# Side-chain swaps in a minibinder against a Gemella DUF402 protein

The starting design was a 66-residue minibinder that set its second and third helices against a DUF402 domain-containing protein from Gemella.

Target sequence, possibly one domain of the protein: MYRGERPKKGDVVKIIAYKHDGSIHRIWHKNVVLEADEQVLILANNRTLVTENDGRTWVTKEVALVYFHNECWFNIICMFREDGVHYYSNLSSPFAYDVDGVKYIDYDLDIKKYPDGKYFLLDEDEYNQNKVRYKYGEKIDKILKYNVNKLQEWIDKNHGALAPDFADVWLENYEKIMGEDQNVKRKI

Starting binder: MRRYRDIDRDELEELLDEYGIKDEEFREFGRDQFDIIEANPIDVRGLIIFIIKFLAKAQREFFRQQ

Modelled complex:
């Protein structure tokens, strides 16, 4: 879901996660666009500033890929850790893009997948509380639950960002883009 | 200090109509969320339009499965 023109490969943009009440959930300040088409948006970050909901900041220490699909009510983060790739997937609104960056609303539920292939649905208690507190309603609840099942199917079938070589292919893409910048610096 | 909203309830209703949100449950979701959102200094209008657009997509997806 793009406002005006699509982001272009090589653009540096923010990723802004909101809570349902419009407050900031989290901001990743600098992300490089690797691919953007009508359906898919792929970004990468490394050593980027993160702002938490309480205003605290920290800097990431691991390369991450971030995958958005315009038909998915989730996003997928591939994190490159010493023991392998970890996948953190947030149940969310569909993403949007505008002058401020890539935006989504976090809807509480997430799925964590470990390098050994095991995965777990998390934060169900928080979701159930917010569903009542914020009056999500039956239809939005059904859509979010449908998307939990869809994400689990993607994990089981190795689809999208869960494909076996996705992380390696797009990490290489990211390193190539960053290496081009490094070659320019070396001419000094 | 009071925060200002850059859209009001009448404009919300117009946006819901403009984007074709016909289903009453989805309309109430948007209204309830609008009422909860504290005014952000820079982009409350942009956030509301974003929400209405995802509700339009939710409506299409829900009825496509019928």
């Amino acid at each position: 879901m793009y406002r005006g023109e699509r982001p272009k490969k090589g653009d540096v943009v923010k990723i802004i996660a909101y809570k349902h009440d419009g407050s900031i959930h989290r901001i990743w300040h600098k992300n490089v666009v690797l691919e953007a088409d009508e359906q898919v948006l792929i970004l990468a970050n490394n050593r980027t500033l993160v702002t938490e909901n309480d205003g605290r900041t920290w800097v990431t220490k691991e390369v991450a890929l971030v995958y958005f699909h315009n038909e998915c009510w989730f996003n997928i983060i591939c994190m490159f850790r010493e023991d392998g790739v970890h996948y953190y997937s947030n149940l969310s609104s569909p993403f949007a893009y505008d002058v401020d960056g890539v935006k989504y609303i976090d809807y509480d539920l997430d799925i964590k997948k470990y390098p050994d292939g095991k995965y777990f649905l998390l934060d169900e208690d928080e979701y159930n509380q917010n569903k009542v507190r914020y009056k999500y309603g039956e239809k939005i609840d059904k859509i979010l639950k449908y998307n939990v099942n869809k994400l689990q199917e993607w994990i089981d079938k190795n689809h999208g960002a869960l494909a076996p070589d996705f992380a390696d292919v797009w990490l290489e893409n990211y390193e190539k883009i960053m290496g081009e910048d490094q070659n320019v610096k070396r001419k000094i | 200090m009071r925060r200002y909203r850059d859209i009001d309830r009448d404009e919300l209703e117009e946006l819901l109509d403009e984007y074709g949100i016909k289903d009453e449950e989805f309309r109430e979701f948007g209204r309830d969320q609008f009422d909860i959102i504290e005014a952000n200094p820079i982009d409350v209008r942009g956030l509301i339009i974003f929400i209405i657009k995802f509700l339009a997509k939710a409506q299409r997806e829900f009825f496509r499965q019928q």

All structures and binding changes here were computed predictions, and none was measured.

On binder helix 3, F50 lay against target A96, Y104 and I105, while F54 sat among target W73, S93, P94, I105 and Y107. Binder F26 and F62 met the target helix carrying K139 and I143, and binder D23 formed a salt bridge with that lysine. On helix 2, binder F29, Q33, I36 and I37 lined the target's H20 to G22 loop.

Each mutant was compared with the baseline, the best design up to that point.

## Mutant 1: Q to S at position 33, D to N at 43, F to T at 50

This mutant seemed, by prediction, to bind less strongly than the baseline. Binder Q33 had hydrogen-bonded to target H20, and binder F50 had covered a largely nonpolar strand surface. Shortening both may have outweighed any relief from removing the binder's D43 charge near target D100, though no reliable pose emerged to check this.

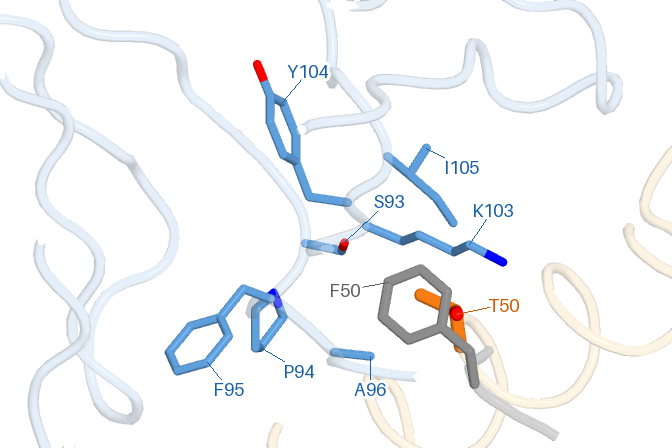
F to T at position 50 near target A96, Y104 and I105, with the old side chain gray, the new one orange and target residues blue. Throughout, dashed lines are the polar contacts of just the one model drawn; the text counts only contacts that most of the models share.

## Mutant 2: R to D at position 2, Q to M at 33, I to Y at 36

My read of the prediction was a probable large loss in affinity. Binder R2 had made no lasting contact, while I36 had rested on target D21 and Y134. Methionine could not replace glutamine's hydrogen bonds to target H20, but the mutant's placement was too uncertain to blame any one swap.

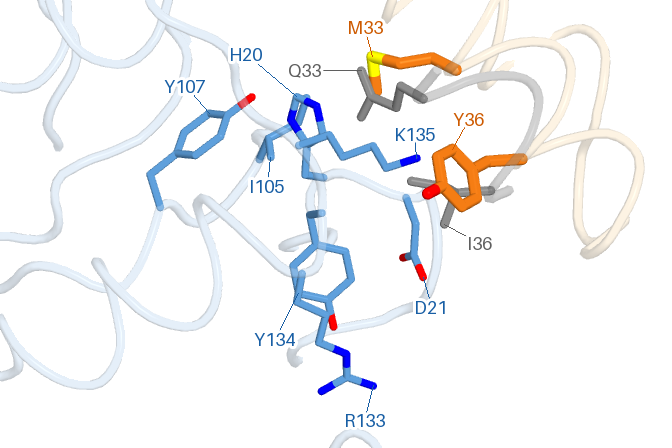
Q to M at position 33 and I to Y at 36, near target H20, D21 and Y134.

## Mutant 3: E to I at position 25, I to P at 36, K to R at 53

Together these swaps strongly disfavored predicted binding. Binder E25 had hydrogen-bonded to the backbone of target E138 and K139, which an isoleucine side chain cannot do, and binder K53 had touched target M1. Proline may also have distorted helix 2. No trustworthy pose was available to test these ideas.

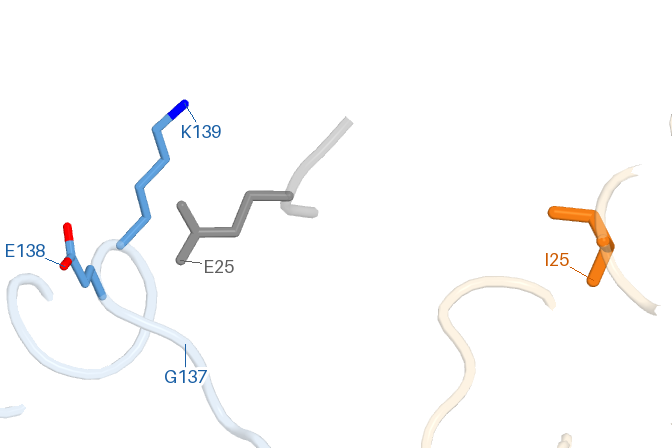
E to I at position 25 near target E138 and K139, with the mutant laid onto the earlier pose.

## Mutant 4: F to W at position 29, K to A at 57, F to D at 62

With these swaps in, the design ended up a far weaker predicted binder, with no settled placement. Binder F29 had fitted against target H20, Y136 and I140, where tryptophan may have been too bulky. Alanine could not keep binder K57's hydrogen bond to the target N70 backbone, and aspartate was probably a poor substitute for a ring beside target I143.

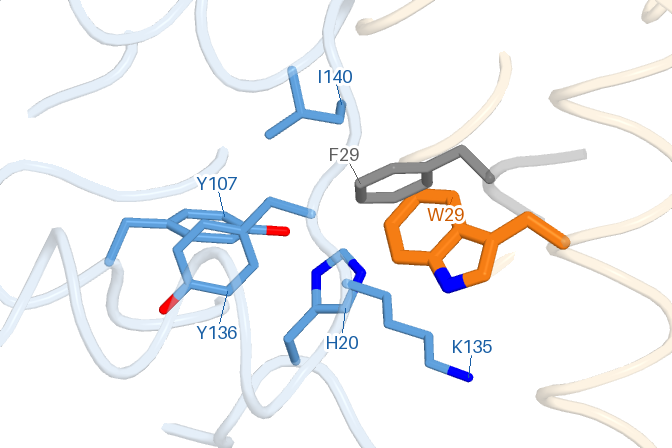
F to W at position 29, near target H20, Y136 and I140.

## Mutant 5: I to Y at position 36, F to H at 54

With this pair in place, the binder was expected to bind much worse. Binder F54 had occupied the mostly hydrophobic site around target W73, I105 and Y107, which plausibly suited the more polar histidine less well. The new contacts could not be established, nor the two swaps separated.

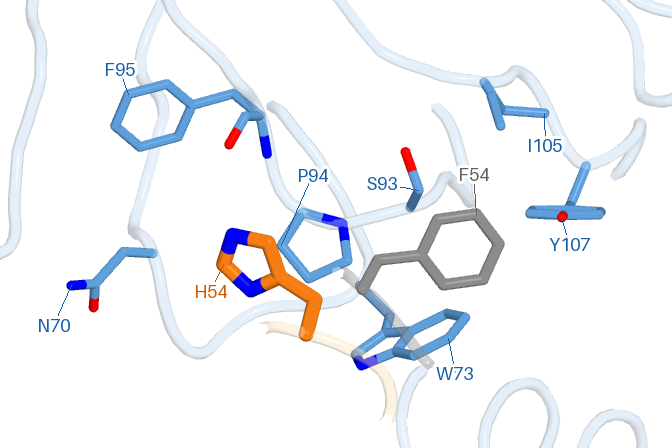
F to H at position 54, among target W73, P94, I105 and Y107.

## Mutant 6: F to W at position 29, D to P at 43, L to I at 55

As modelled, this mutant appeared to bind far less strongly than the baseline. Binder L55 had only grazed target I140, and binder D43 had sat near target D100. Crowding by tryptophan near target H20 was again possible, as was a binder loop stiffened by proline, but the pose was too doubtful to tell.

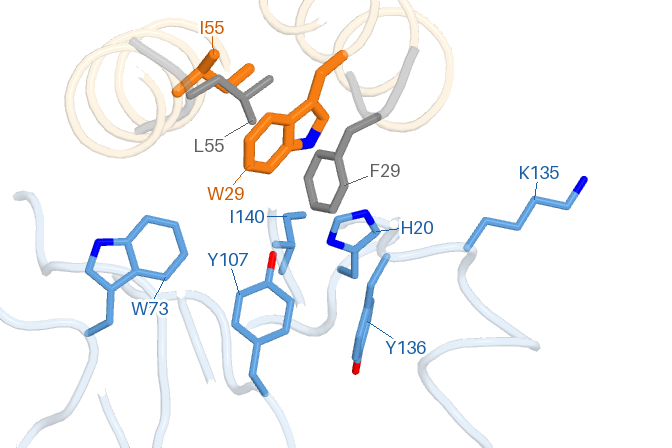
F to W at position 29 and L to I at 55, near target H20, Y136 and I140.

## Mutant 7: K to G at position 53, A to T at 58

I read the computed result as a probable steep drop in affinity. Binder K53 had leaned on target M1, and binder A58 on target W73. Glycine may have loosened helix 3, and branched threonine may have crowded the tryptophan, although no dependable pose showed either. The starting design remained the baseline.

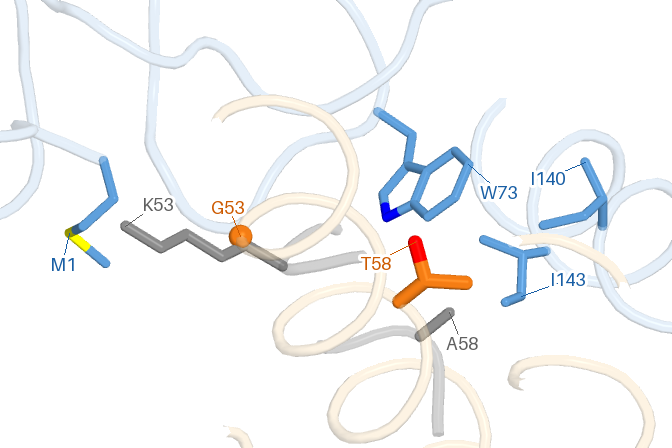
A to T at position 58 and K to G at 53, near target W73 and M1.

## Mutant 8: G to N at position 46, F to Y at 62, Q to I at 65

These swaps favored predicted binding, and all three entered the baseline. Binder Q65 had only brushed target Y146, whereas isoleucine packed against both Y146 and I143. Binder Y62 kept the old ring's contacts with target K139 and I143 and added K142. Binder N46 made glancing contacts around target D98, where glycine had made no steady ones.

Elsewhere, binder L47 reached target G22 and binder E61 reached target I143. Fuller nonpolar coverage of the target helix was a reasonable explanation, though no swap was tested alone.

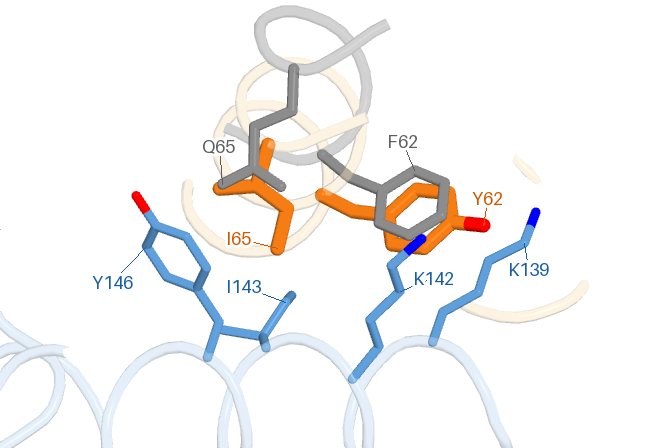
F to Y at position 62 and Q to I at 65, near target K139, K142, I143 and Y146.

## Mutant 9: Q to M at position 33, F to H at 54

This pair left a much weaker predicted binder than the new baseline. Binder M33 lay against target H20 and D21 without glutamine's hydrogen bonds. Binder H54 gained a hydrogen bond to target Y107 but lost the contact with P94. Binder helix 2 also lost packing against target Y134, Y136 and I143. New polar contacts, including a salt bridge from binder E25 to target K139, apparently did not compensate.

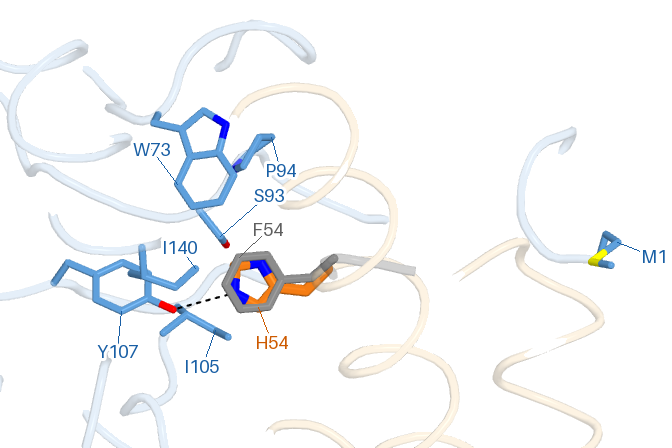
F to H at position 54, with target W73, S93, P94 and Y107.

## Mutant 10: I to Y at position 36, L to N at 47

With these two in place, the modelled binder plausibly bound better, and both were carried forward. Binder L47 had packed against target Y18 and G22, while asparagine hydrogen-bonded to target D98 instead. Binder Y36 only skimmed target D21, giving up isoleucine's packing there and on Y134.

The pose shifted, bringing binder N46 onto target Y18, and binder E25 traded its hydrogen bonds to the target backbone for a salt bridge with target K139. The gain may have come from the new polar contacts or the repositioning. Y36 had also appeared in mutants 2 and 5, so its own effect stayed unclear.

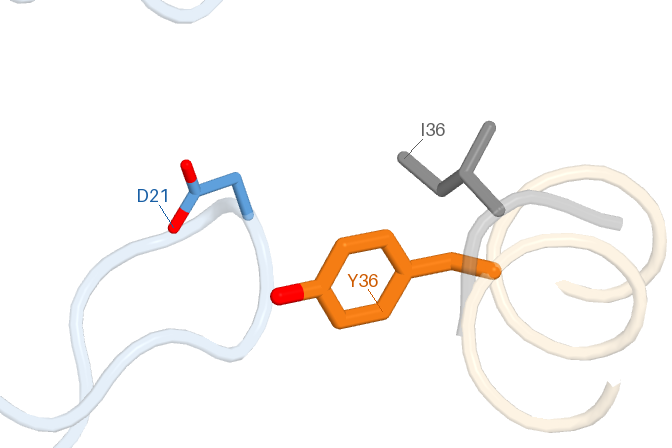
I to Y at position 36 near target D21, with the old binder laid onto the new pose.

## Mutant 11: N to W at position 46, K to N at 57

The prediction suggested that this mutant bound more strongly, and it became the baseline. Binder N46 had packed only on target Y18, but tryptophan spread across Y18, H20, D21, G22 and I105. Binder N57 kept the contact with target P94 while losing lysine's hydrogen bond to the target N70 backbone.

Binder K53 also gained packing on target Y2, and binder F54 on target H20. A broad ring bridging the target's loop and strands looked the likelier source of the gain, though the swaps were not separated.

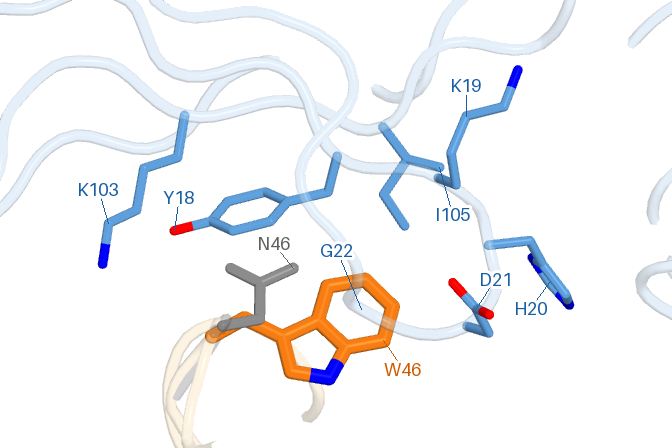
N to W at position 46, near target Y18, H20, D21, G22 and I105.

## Mutant 12: F to I at position 29, F to H at 54

My read here was a probable loss in predicted affinity. In a shifted pose, binder I29 touched target I140, whereas phenylalanine had touched H20. Binder H54 again hydrogen-bonded to target Y107 but lost H20 and S93, and binder N57 left target P94. The two phenylalanines may have helped hold the binder against the target's H20 loop.

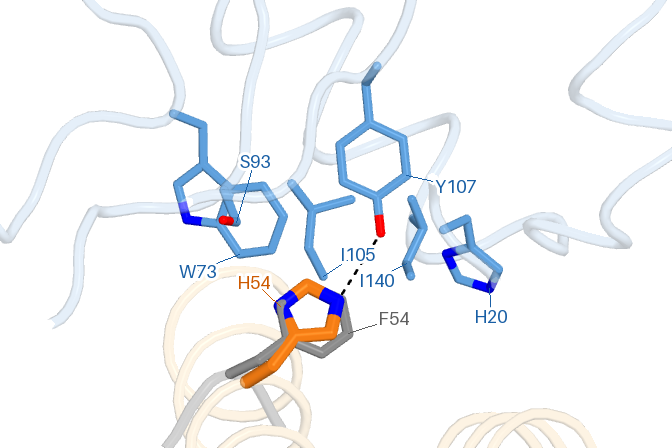
F to H at position 54, near target H20, W73, I105 and Y107.

## Mutant 13: Q to M at position 33, K to E at 53

These interface swaps disfavored computed binding. Binder position 33 made only light contact before and after. Binder K53, however, had packed on target Y2 and hydrogen-bonded to its backbone, while glutamate merely grazed target M1 and A96. Losing lysine's reach and donor group seemed the likelier cost. Binder F54 also lost target H20.

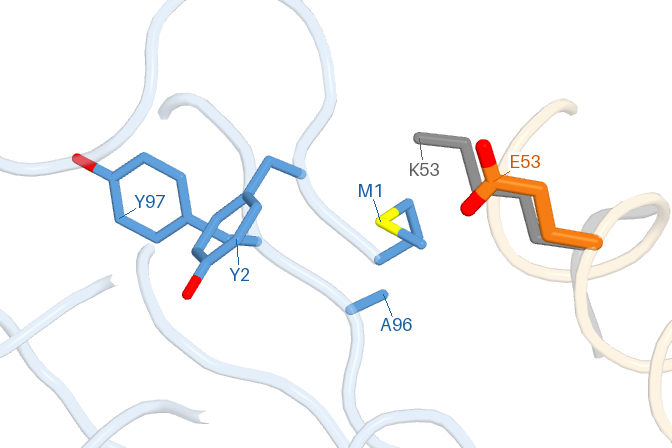
K to E at position 53, near target M1, Y2 and A96.

## Mutant 14: R to P at position 3, F to I at 29, W to N at 46

With these swapped in, the design came out a weaker predicted binder. Binder position 3 had no stable contact either way, and I29 kept target H20 while adding I140. Asparagine at binder position 46 replaced tryptophan's broad packing with faint contacts around target D98. The pose moved, and binder N47 lost its hydrogen bond to that aspartate. This supported a role for W46 without isolating it.

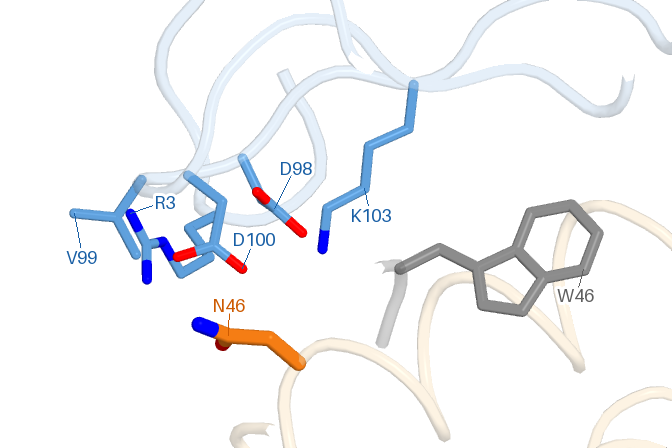
W to N at position 46 near target R3, D98 and K103, with the old binder laid onto the new pose.

## Mutant 15: W to N at position 46, K to E at 53, F to H at 54

Carrying these three, the binder was predicted to bind far worse. The tryptophan's packing and the lysine's hold on target Y2 both disappeared, the pose shifted, and binder N47 lost target D98. Hydrogen bonds from binder N46 to target R3 and from binder H54 to target Y107 apparently could not replace them.

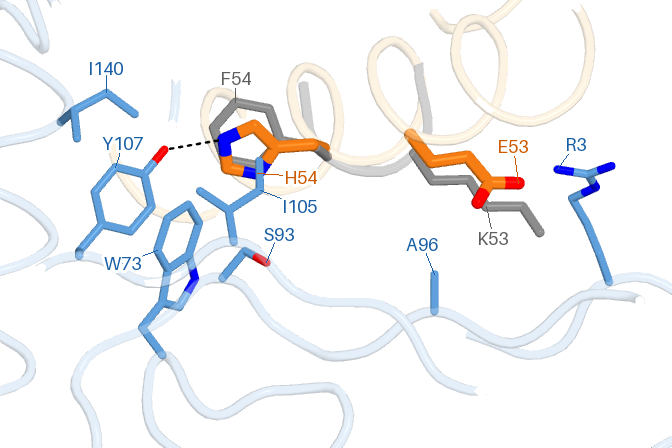
F to H at position 54 and K to E at 53, near target R3, W73, A96 and Y107.

## Mutant 16: I to L at position 49, N to S at 57, R to N at 64

This mutant seemed to bind less strongly than the baseline in the prediction. Binder I49 had rested on target Y2, but leucine found no steady partner, and binder K53 lost its packing there too. Binder S57 retained target P94, while binder F54 lost target H20. Removing the binder's R64 charge near target K150 might have helped, but perhaps less than the lost packing hurt.

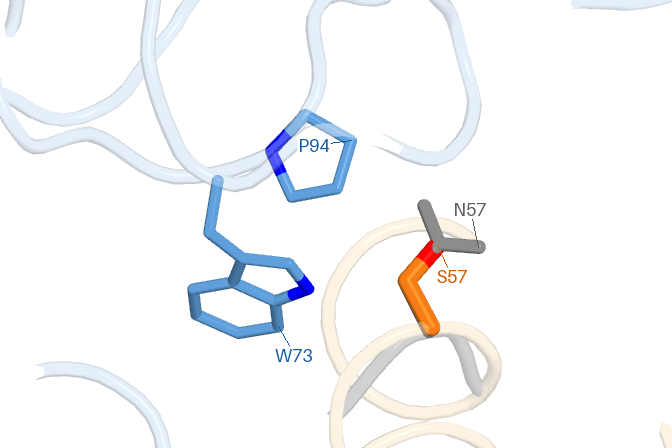
N to S at position 57, near target W73 and P94.

## The resulting design

The best design was mutant 11, predicted to bind far better than the start. It carried I to Y at position 36, G to W at 46, L to N at 47, K to N at 57, F to Y at 62 and Q to I at 65.

Final binder: MRRYRDIDRDELEELLDEYGIKDEEFREFGRDQFDYIEANPIDVRWNIIFIIKFLANAQREYFRIQ

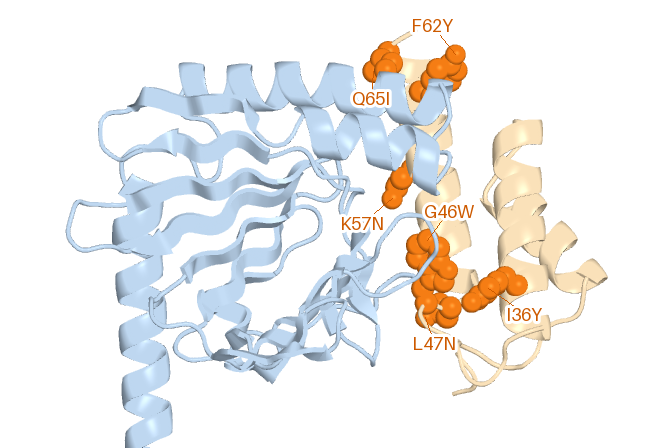
The whole final complex, with the target pale blue, the binder pale orange and side chains that differ from the start as orange spheres.

## What this target wants from a binder

The predictions favored an aromatic core on the binder: W46 across target Y18 and the H20 loop, F50 on the strands around target I105, and F54 against target W73 and Y107. They also favored covering the target helix around I143 with a ring at binder position 62 and a hydrophobic side chain at 65, while small A58 sat beside target W73.

Around that core, the favored binder paired acidic D23 and E25 with target K139, offered target D98 a hydrogen bond from N47, and held target Y2 with I49 and K53.

The predictions argued against histidine at binder position 54, despite its added hydrogen bond, and against giving up W46. Every mutant that replaced binder F29, Q33 or K53, or put proline or glycine into a helix, also fared worse. Because swaps always came in groups, these preferences were firmer for the combinations than for any single position.